# Side-chain replacements in a minibinder against ketohydroxyglutarate aldolase

The starting design was a 92-residue minibinder that laid its second and third helices across several strands and an adjoining loop of ketohydroxyglutarate aldolase from Cyanobacteriota. All structures and binding effects described here were predicted by computation, and none was measured in a laboratory.

Target sequence: MSKVNLSISVDENHMNKILEVADNLHSAGMNVQQVLDKLGILTGSCDLDKVETLSRVEGVSHVELSREYQLEPPESDIQ

Starting binder: HNPRMRRRLLVENRALRRRARETFELAEADASEADLATARELFAFLHRMISEVIGRLEHDPNADLDGAEREFRILSIVVGRFVKFVDEARAQ

Here is the predicted structure of the unmutated complex.
């Protein structure tokens, strides 16, 4: 399973309940590593196939993937 | 193939990063130690995120410019929240 790092932006209406959003993201497969409640941001990782599910969690406004060069997909070319 | 958009996004993201740094400097000057520690964590996240966008725009000729524009819009909102936090911290 390919793991990806990501940042989740929470919409304005859910900023005051960001810990509930974090619990729901965890249940949907996210390893939540950082909660920046003043920014409405959660950071962490998940399996790549969970990203779409995370994007549909209530309160999620935007999902941004962080592509790390050390974490290559299984289908990557061999150099 | 859109050098004007790339240049515009670079200017905008550099300005956003500068705004975040200037905001953090206000916290350094005026905020309590607890609020400064929070501001440092928030600024570190913003500086890293904005710098990553700048780096892609500077160094990847195939950078996804539409994606970079969406990220700029989100990061602008998030910087606004940082500014609000620092303004409130300085008022106390």
């Amino acid at each position: 399973m390919s793991k990806v790092n990501l940042s989740i932006s929470v919409d304005e209406n859910h900023m005051n309940k960001i810990l509930e959003v974090a619990d729901n993201l965890h249940s949907a497969g996210m390893n939540v590593q950082q909660v920046l409640d003043k920014l409405g941001i959660l950071t962490g990782s998940c399996d790549l196939d969970k990203v779409e599910t995370l994007s549909r969690v209530e309160g999620v406004s935007h999902v941004e993937l962080s592509r790390e060069y050390q974490l290559e997909p299984p289908e990557s070319d061999i150099q | 193939h859109n050098p004007r958009m790339r240049r515009r996004l670079l200017v905008e993201n550099r300005a956003l990063r500068r705004r975040a740094r200037e905001t953090f400097e206000l916290a350094e000057a005026d905020a309590s130690e607890a609020d400064l520690a929070t501001a440092r964590e928030l600024f570190a996240f913003l500086h890293r995120m904005i710098s990553e966008v700048i780096g892609r725009l500077e160094h990847d000729p195939n950078a996804d410019l539409d994606g970079a524009e969406r990220e700029f819009r989100i990061l602008s909102i998030v910087v606004g929240r940082f500014v609000k936090f620092v303004d409130e911290a300085r008022a106390q």

The binder's Leu42, Phe45, Leu46 and Val78 covered a hydrophobic patch formed by the target's Leu36, Leu39 and Ile41. On one side, binder Arg81 made a salt bridge with target Glu12; on the other, binder Ile74 and Glu71 met target His62 and Glu64. Each round began from the best design so far, the incumbent, and was judged against it.

## Round 1: F45W

Given F45W, the model expected diminished binding. On helix 2, binder Phe45 had rested against target Ser7, Leu36, Leu39, Ile41 and Thr43. Tryptophan added a hydrogen bond to Ser7 but lost Leu39 and Thr43, suggesting that the larger ring fitted the patch less well.

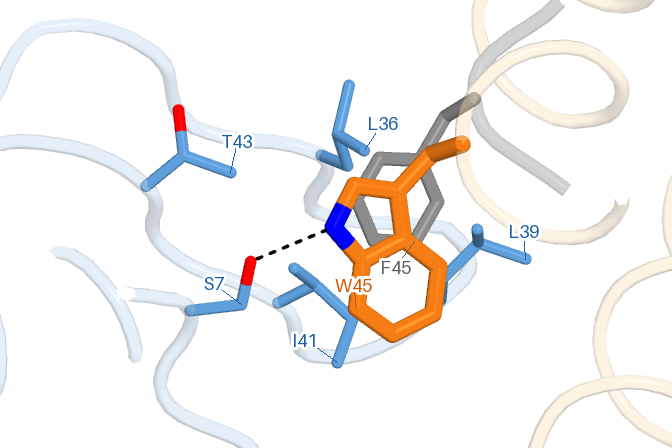
F45W, with the old side chain gray, the new one orange, and target Ser7, Leu36, Leu39, Ile41 and Thr43 blue. These views use one predicted model apiece and draw its polar contacts as dashes; some don't hold up in repeat predictions, and the text doesn't count them.

## Round 2: F82D

With F82D, the binder was predicted to bind far worse. Its Phe82, on helix 3, had only grazed target Leu39, yet the variant could not be placed reliably. So slight a contact hardly explains this; perhaps the charge disturbed the binder's own packing.

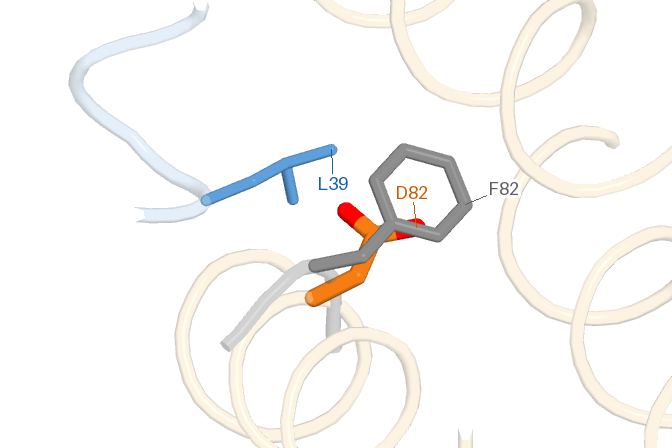
F82D laid onto the earlier design's pose, beside target Leu39.

## Round 3: F82V

As for F82V, predicted binding suffered severely, again with no dependable placement. Valine kept the position hydrophobic, so I suspect the ring's bulk mattered, possibly in supporting the helices around target Leu39.

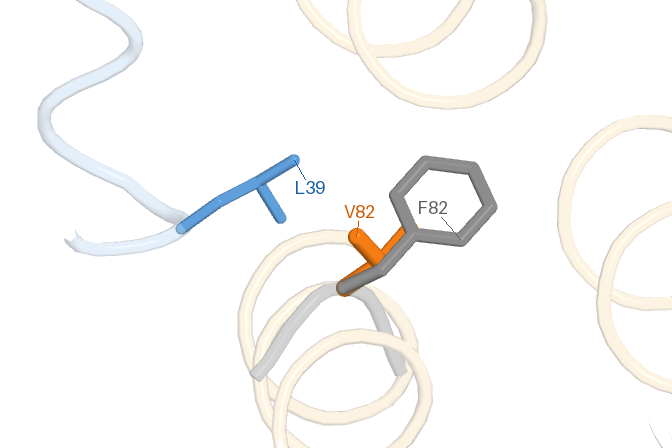
F82V superimposed on the earlier design's pose, near target Leu39.

## Round 4: F45N

In the presence of F45N, modelled binding appeared diminished. Of the ring's target partners, the small polar asparagine kept only Leu36. The binder shifted, bringing its Met49 against target Ile41 and its Glu52 into a hydrogen bond with target Ser66, apparently without making up the loss.

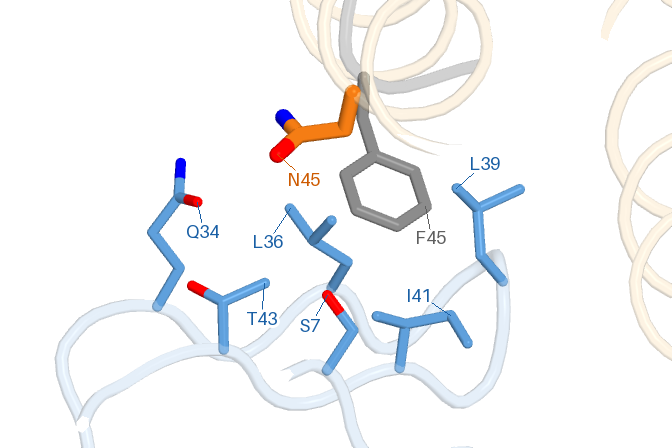
F45N among target Ser7, Gln34, Leu36, Leu39, Ile41 and Thr43.

## Round 5: E71S

Owing to E71S, the complex was predicted to strengthen. Binder Glu71, on helix 3, had held its negative charge close to target Glu64. Serine formed a hydrogen bond to that same residue, probably turning a repulsion into an attraction. This variant became the incumbent.

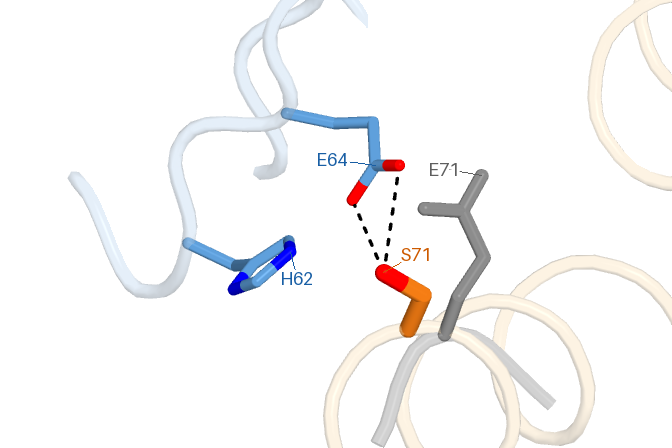
E71S beside target His62 and Glu64.

## Round 6: L42V and R81I

Modelling L42V with R81I suggested far poorer binding, and no trustworthy arrangement emerged. Binder Leu42 had covered target Leu36, Lys38 and Leu39. Binder Arg81 had paired with target Glu12, leaned on Met15 and Leu39, and hydrogen-bonded to the Leu39 backbone. Isoleucine cannot supply those polar bonds, although either replacement may have contributed.

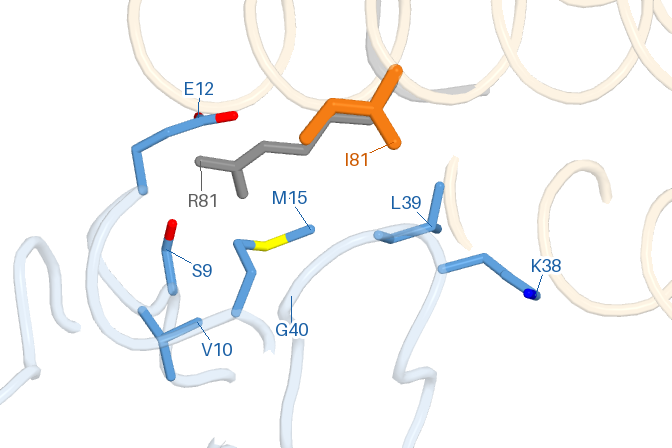
R81I laid onto the earlier design's pose, near target Glu12, Met15 and Leu39.

## Round 7: R81L

Given R81L alone, the model expected greatly diminished binding. Leucine still touched target Leu39, but the salt bridge, backbone hydrogen bond and contact with target Met15 disappeared, and the binder moved. Arginine's reach and charge seemed to anchor this end of helix 3.

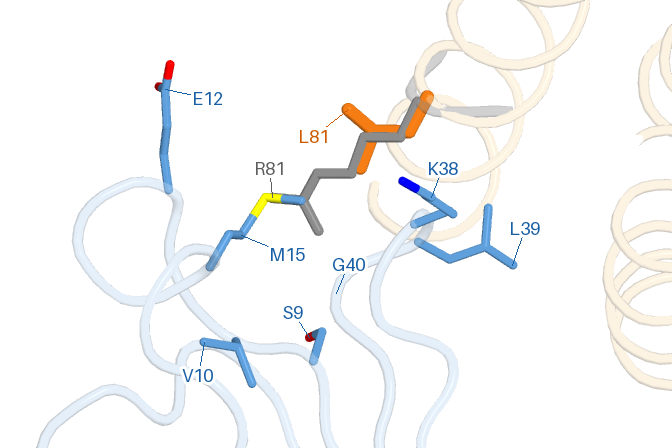
R81L near target Val10, Glu12, Met15 and Leu39.

## Round 8: R56E

With R56E, the binder was expected to bind better, and the replacement was carried forward. On helix 2, binder Arg56 had formed a salt bridge with target Glu64; glutamate paired with target Arg67 instead. Binder Glu52 also settled against Arg67, though near the like charge of target Glu68. Engaging this loop apparently outweighed the costs.

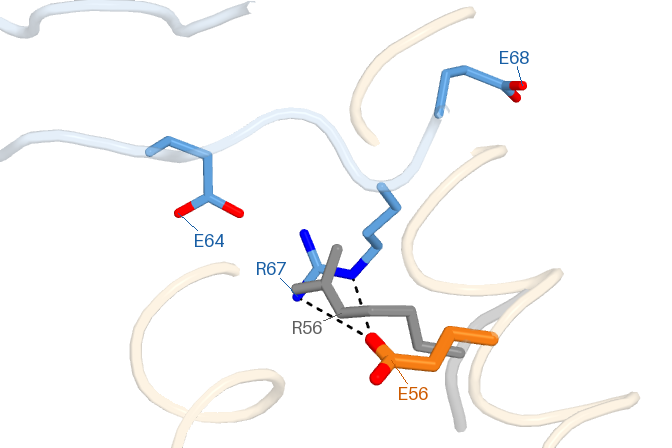
R56E with target Glu64, Arg67 and Glu68.

## Round 9: L42E and E56W

For L42E with E56W, computed binding was essentially unaffected, and the incumbent stayed. Binder Glu42 kept only target Leu39, while binder Trp56 lay against target Arg67 without a salt bridge. The binder's Phe45 also lost Leu39, and its Glu52 lost Arg67. The contacts do not explain why these losses were tolerated.

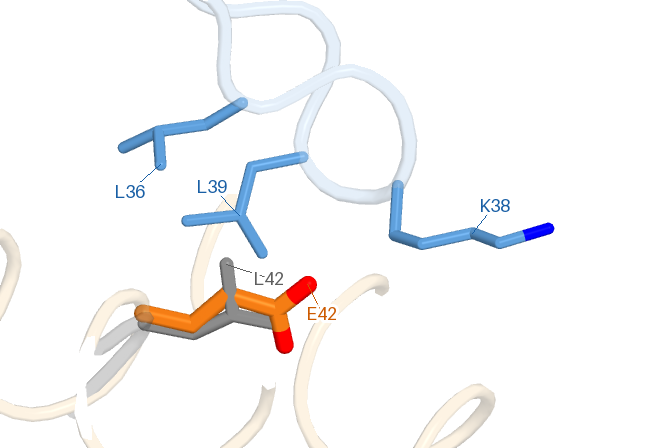
L42E beside target Leu36, Lys38 and Leu39.

## Round 10: F45W and E56L

In the presence of F45W and E56L, predicted binding appeared weaker. Binder Trp45 again hydrogen-bonded to target Ser7 and missed Leu39, while binder Leu56 touched target Arg67 without pairing with its charge. Binder Met49 and Glu52 lost target Glu64 and Arg67, respectively. Round 1 makes tryptophan a likely contributor, but leucine's share is unknown.

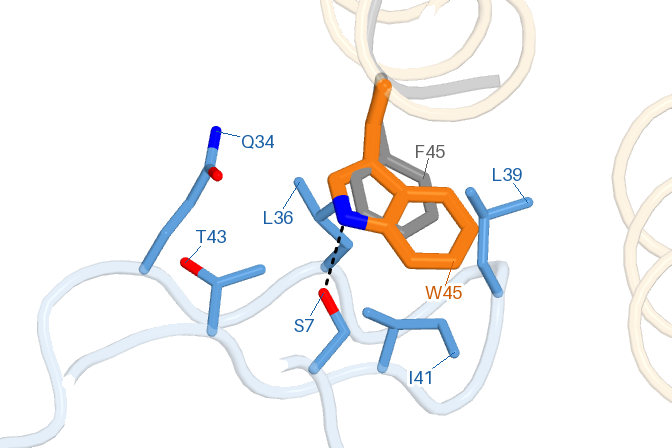
F45W among target Ser7, Gln34, Leu36, Leu39, Ile41 and Thr43.

## Round 11: L42N and I74A

Owing to L42N and I74A together, the modelled complex strengthened, and both entered the incumbent. Binder Asn42 retained only target Leu39, and binder Ala74 still met target His62. Elsewhere, binder Phe82 closed onto Leu39, and binder Glu52 no longer sat near target Glu68. The smaller side chains may have allowed better seating, though neither can be credited alone.

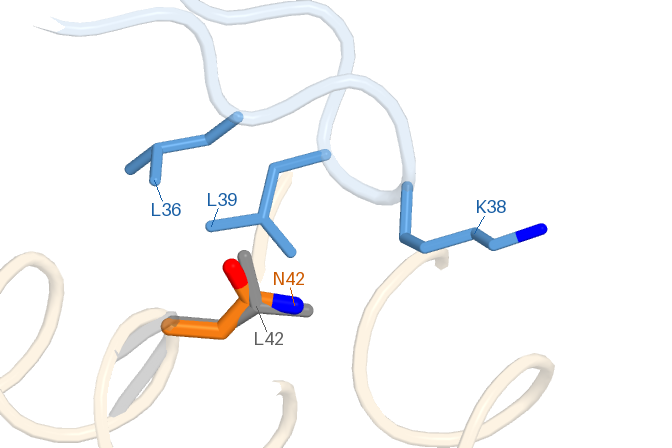
L42N, with the old binder laid onto the new pose, beside target Leu36, Lys38 and Leu39.

## Round 12: E52Q

Modelling E52Q suggested unchanged binding, so it was not kept. Like glutamate, binder Gln52 hydrogen-bonded to the backbone of target Arg67, an interaction that needs no charge. Both it and binder Arg48 gained contact with target Gln70, to no evident benefit.

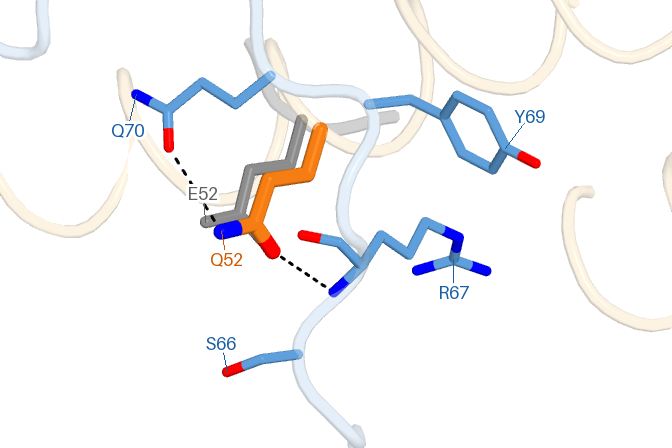
E52Q beside target Ser66, Arg67, Tyr69 and Gln70.

## Round 13: E56Q

Given E56Q, the model expected essentially unaltered binding. Binder Glu56 had by now been touching target Tyr69 as well as pairing with Arg67. Glutamine lost Tyr69 and exchanged the salt bridge for a hydrogen bond, which seemed an adequate substitute. The incumbent stood.

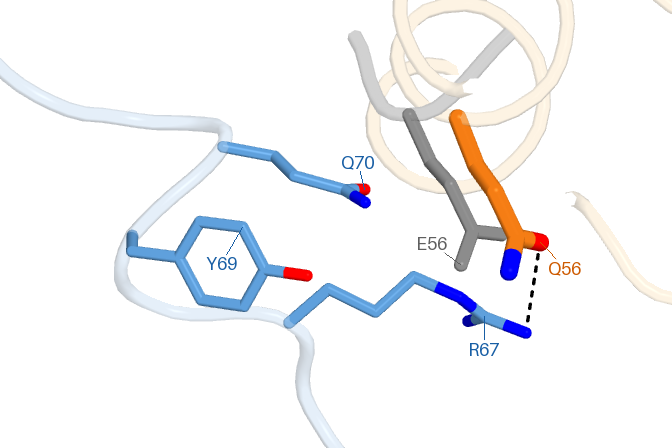
E56Q near target Arg67, Tyr69 and Gln70.

## Round 14: E56D and A68S

With E56D and A68S, the binder was predicted to bind much as before, and neither was adopted. Its shorter Asp56 preserved the salt bridge to target Arg67 but lost Tyr69. Binder Ala68 had only brushed Arg67, and serine found no lasting partner. Binder Glu52 also stopped resting against Arg67.

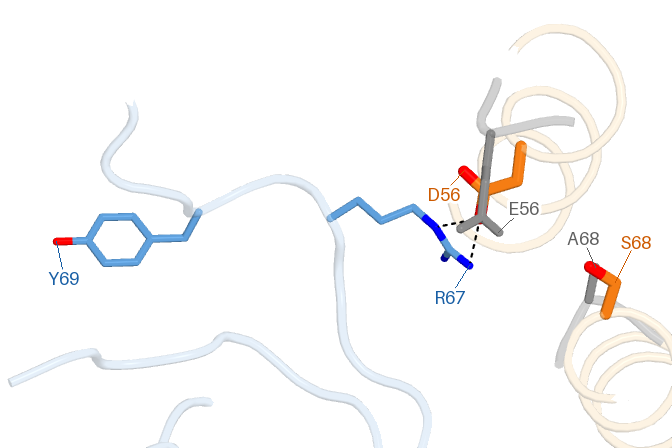
E56D and A68S with target Arg67 and Tyr69.

## Round 15: E52V and A74N

As for E52V with A74N, predicted binding hardly moved. Binder Val52 still touched target Arg67 but lost the backbone hydrogen bond, while binder Asn74 kept target His62 and gained a hydrogen bond to Ser9. The effects may have cancelled or both been small, and the incumbent remained.

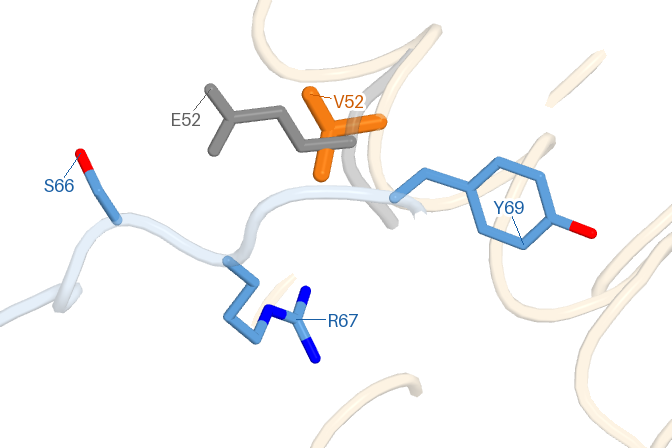
E52V beside target Ser66, Arg67 and Tyr69.

## Round 16: N42D and M49E

In the presence of N42D and M49E, computed binding appeared unaffected, and neither was retained. Binder Asp42 met target Leu39 as asparagine had. Binder Met49 had lain against target Glu64, whereas glutamate only skimmed it and Ser7, perhaps staying distant enough to limit repulsion.

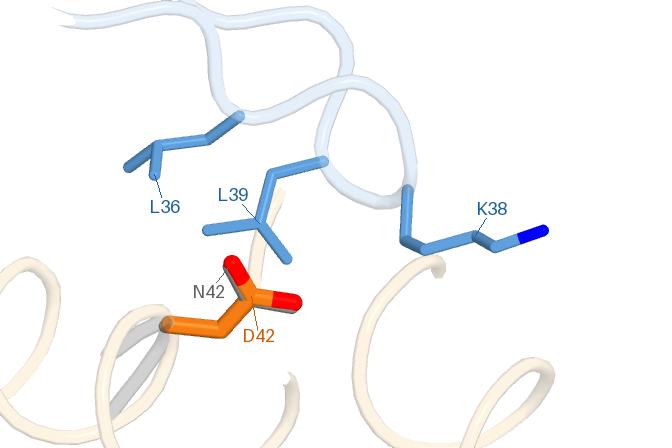
N42D beside target Leu36, Lys38 and Leu39.

## Round 17: V78K and F82Y

Owing to V78K and F82Y, the predicted complex weakened sharply. Binder Val78 had nestled against target Leu39 and Ile41, and lysine kept only Ile41. Binder Tyr82 still met Leu39, but binder Arg81 lost a hydrogen bond to the backbone of target Val10. Placing a charge on the hydrophobic patch is a plausible cause, though the added hydroxyl may also have hurt.

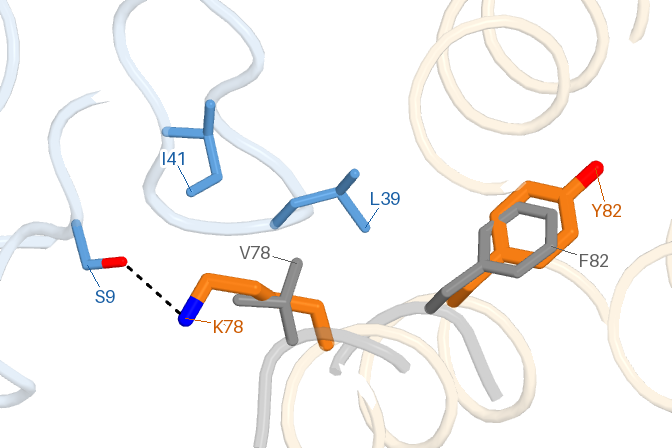
V78K and F82Y with target Ser9, Leu39 and Ile41.

## Round 18: T38E and N42L

Modelling T38E with N42L suggested little change in binding, and the incumbent stayed. Binder Thr38 had scarcely reached target Lys38; glutamate formed a salt bridge with it but approached the like charge of target Asp37. Binder Leu42 regained target Leu36 and Lys38, while binder Phe82 drew back from Leu39. Gains and losses plausibly balanced.

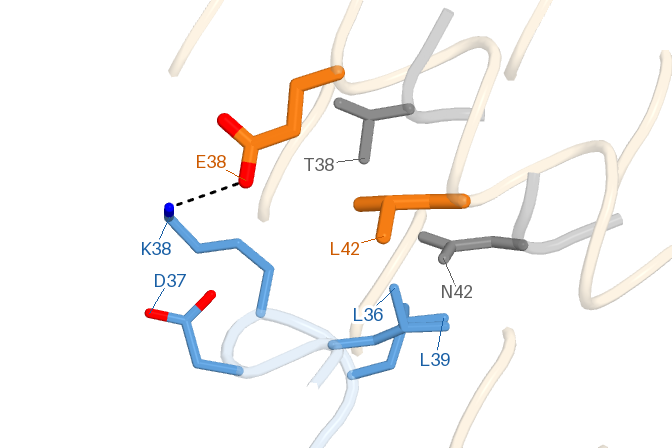
N42L and T38E with target Leu36, Asp37, Lys38 and Leu39.

## The final design: L42N, R56E, E71S and I74A

The best design was the incumbent from round 11, which was predicted to bind far better than the start and had a confidently modelled interface.

Final binder: HNPRMRRRLLVENRALRRRARETFELAEADASEADLATARENFAFLHRMISEVIGELEHDPNADLDGAERSFRALSIVVGRFVKFVDEARAQ

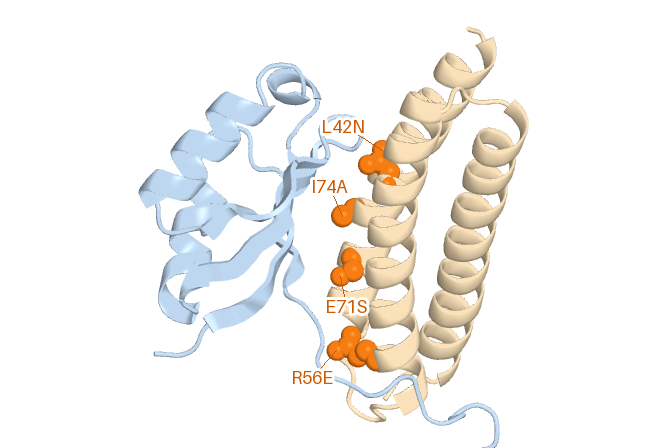
The final complex, with the target pale blue, the binder pale orange and the side chains that differ from the start as orange spheres.

## What this target wants from a binder

The predictions favored a hydrophobic center over target Leu36, Leu39 and Ile41, supplied by binder Phe45, Leu46, Val78 and Phe82. Phenylalanine did better than tryptophan or asparagine at 45, and far better than aspartate or valine at 82. Beside that center, they favored arginine at binder position 81, reaching target Glu12 and the nearby backbone.

Toward the polar edge, they preferred a small hydrogen-bonding serine at binder position 71, facing target Glu64, and glutamate over arginine at 56, facing target Arg67, with glutamine doing about as well. Binder Asn42 and Ala74 were favored as a pair, although positions 42, 49, 52 and 74 accepted other side chains in the combinations tried.

The predictions argued against an acid at binder position 71, against giving up Arg81 or either phenylalanine in the center, and against combining lysine at 78 with tyrosine at 82.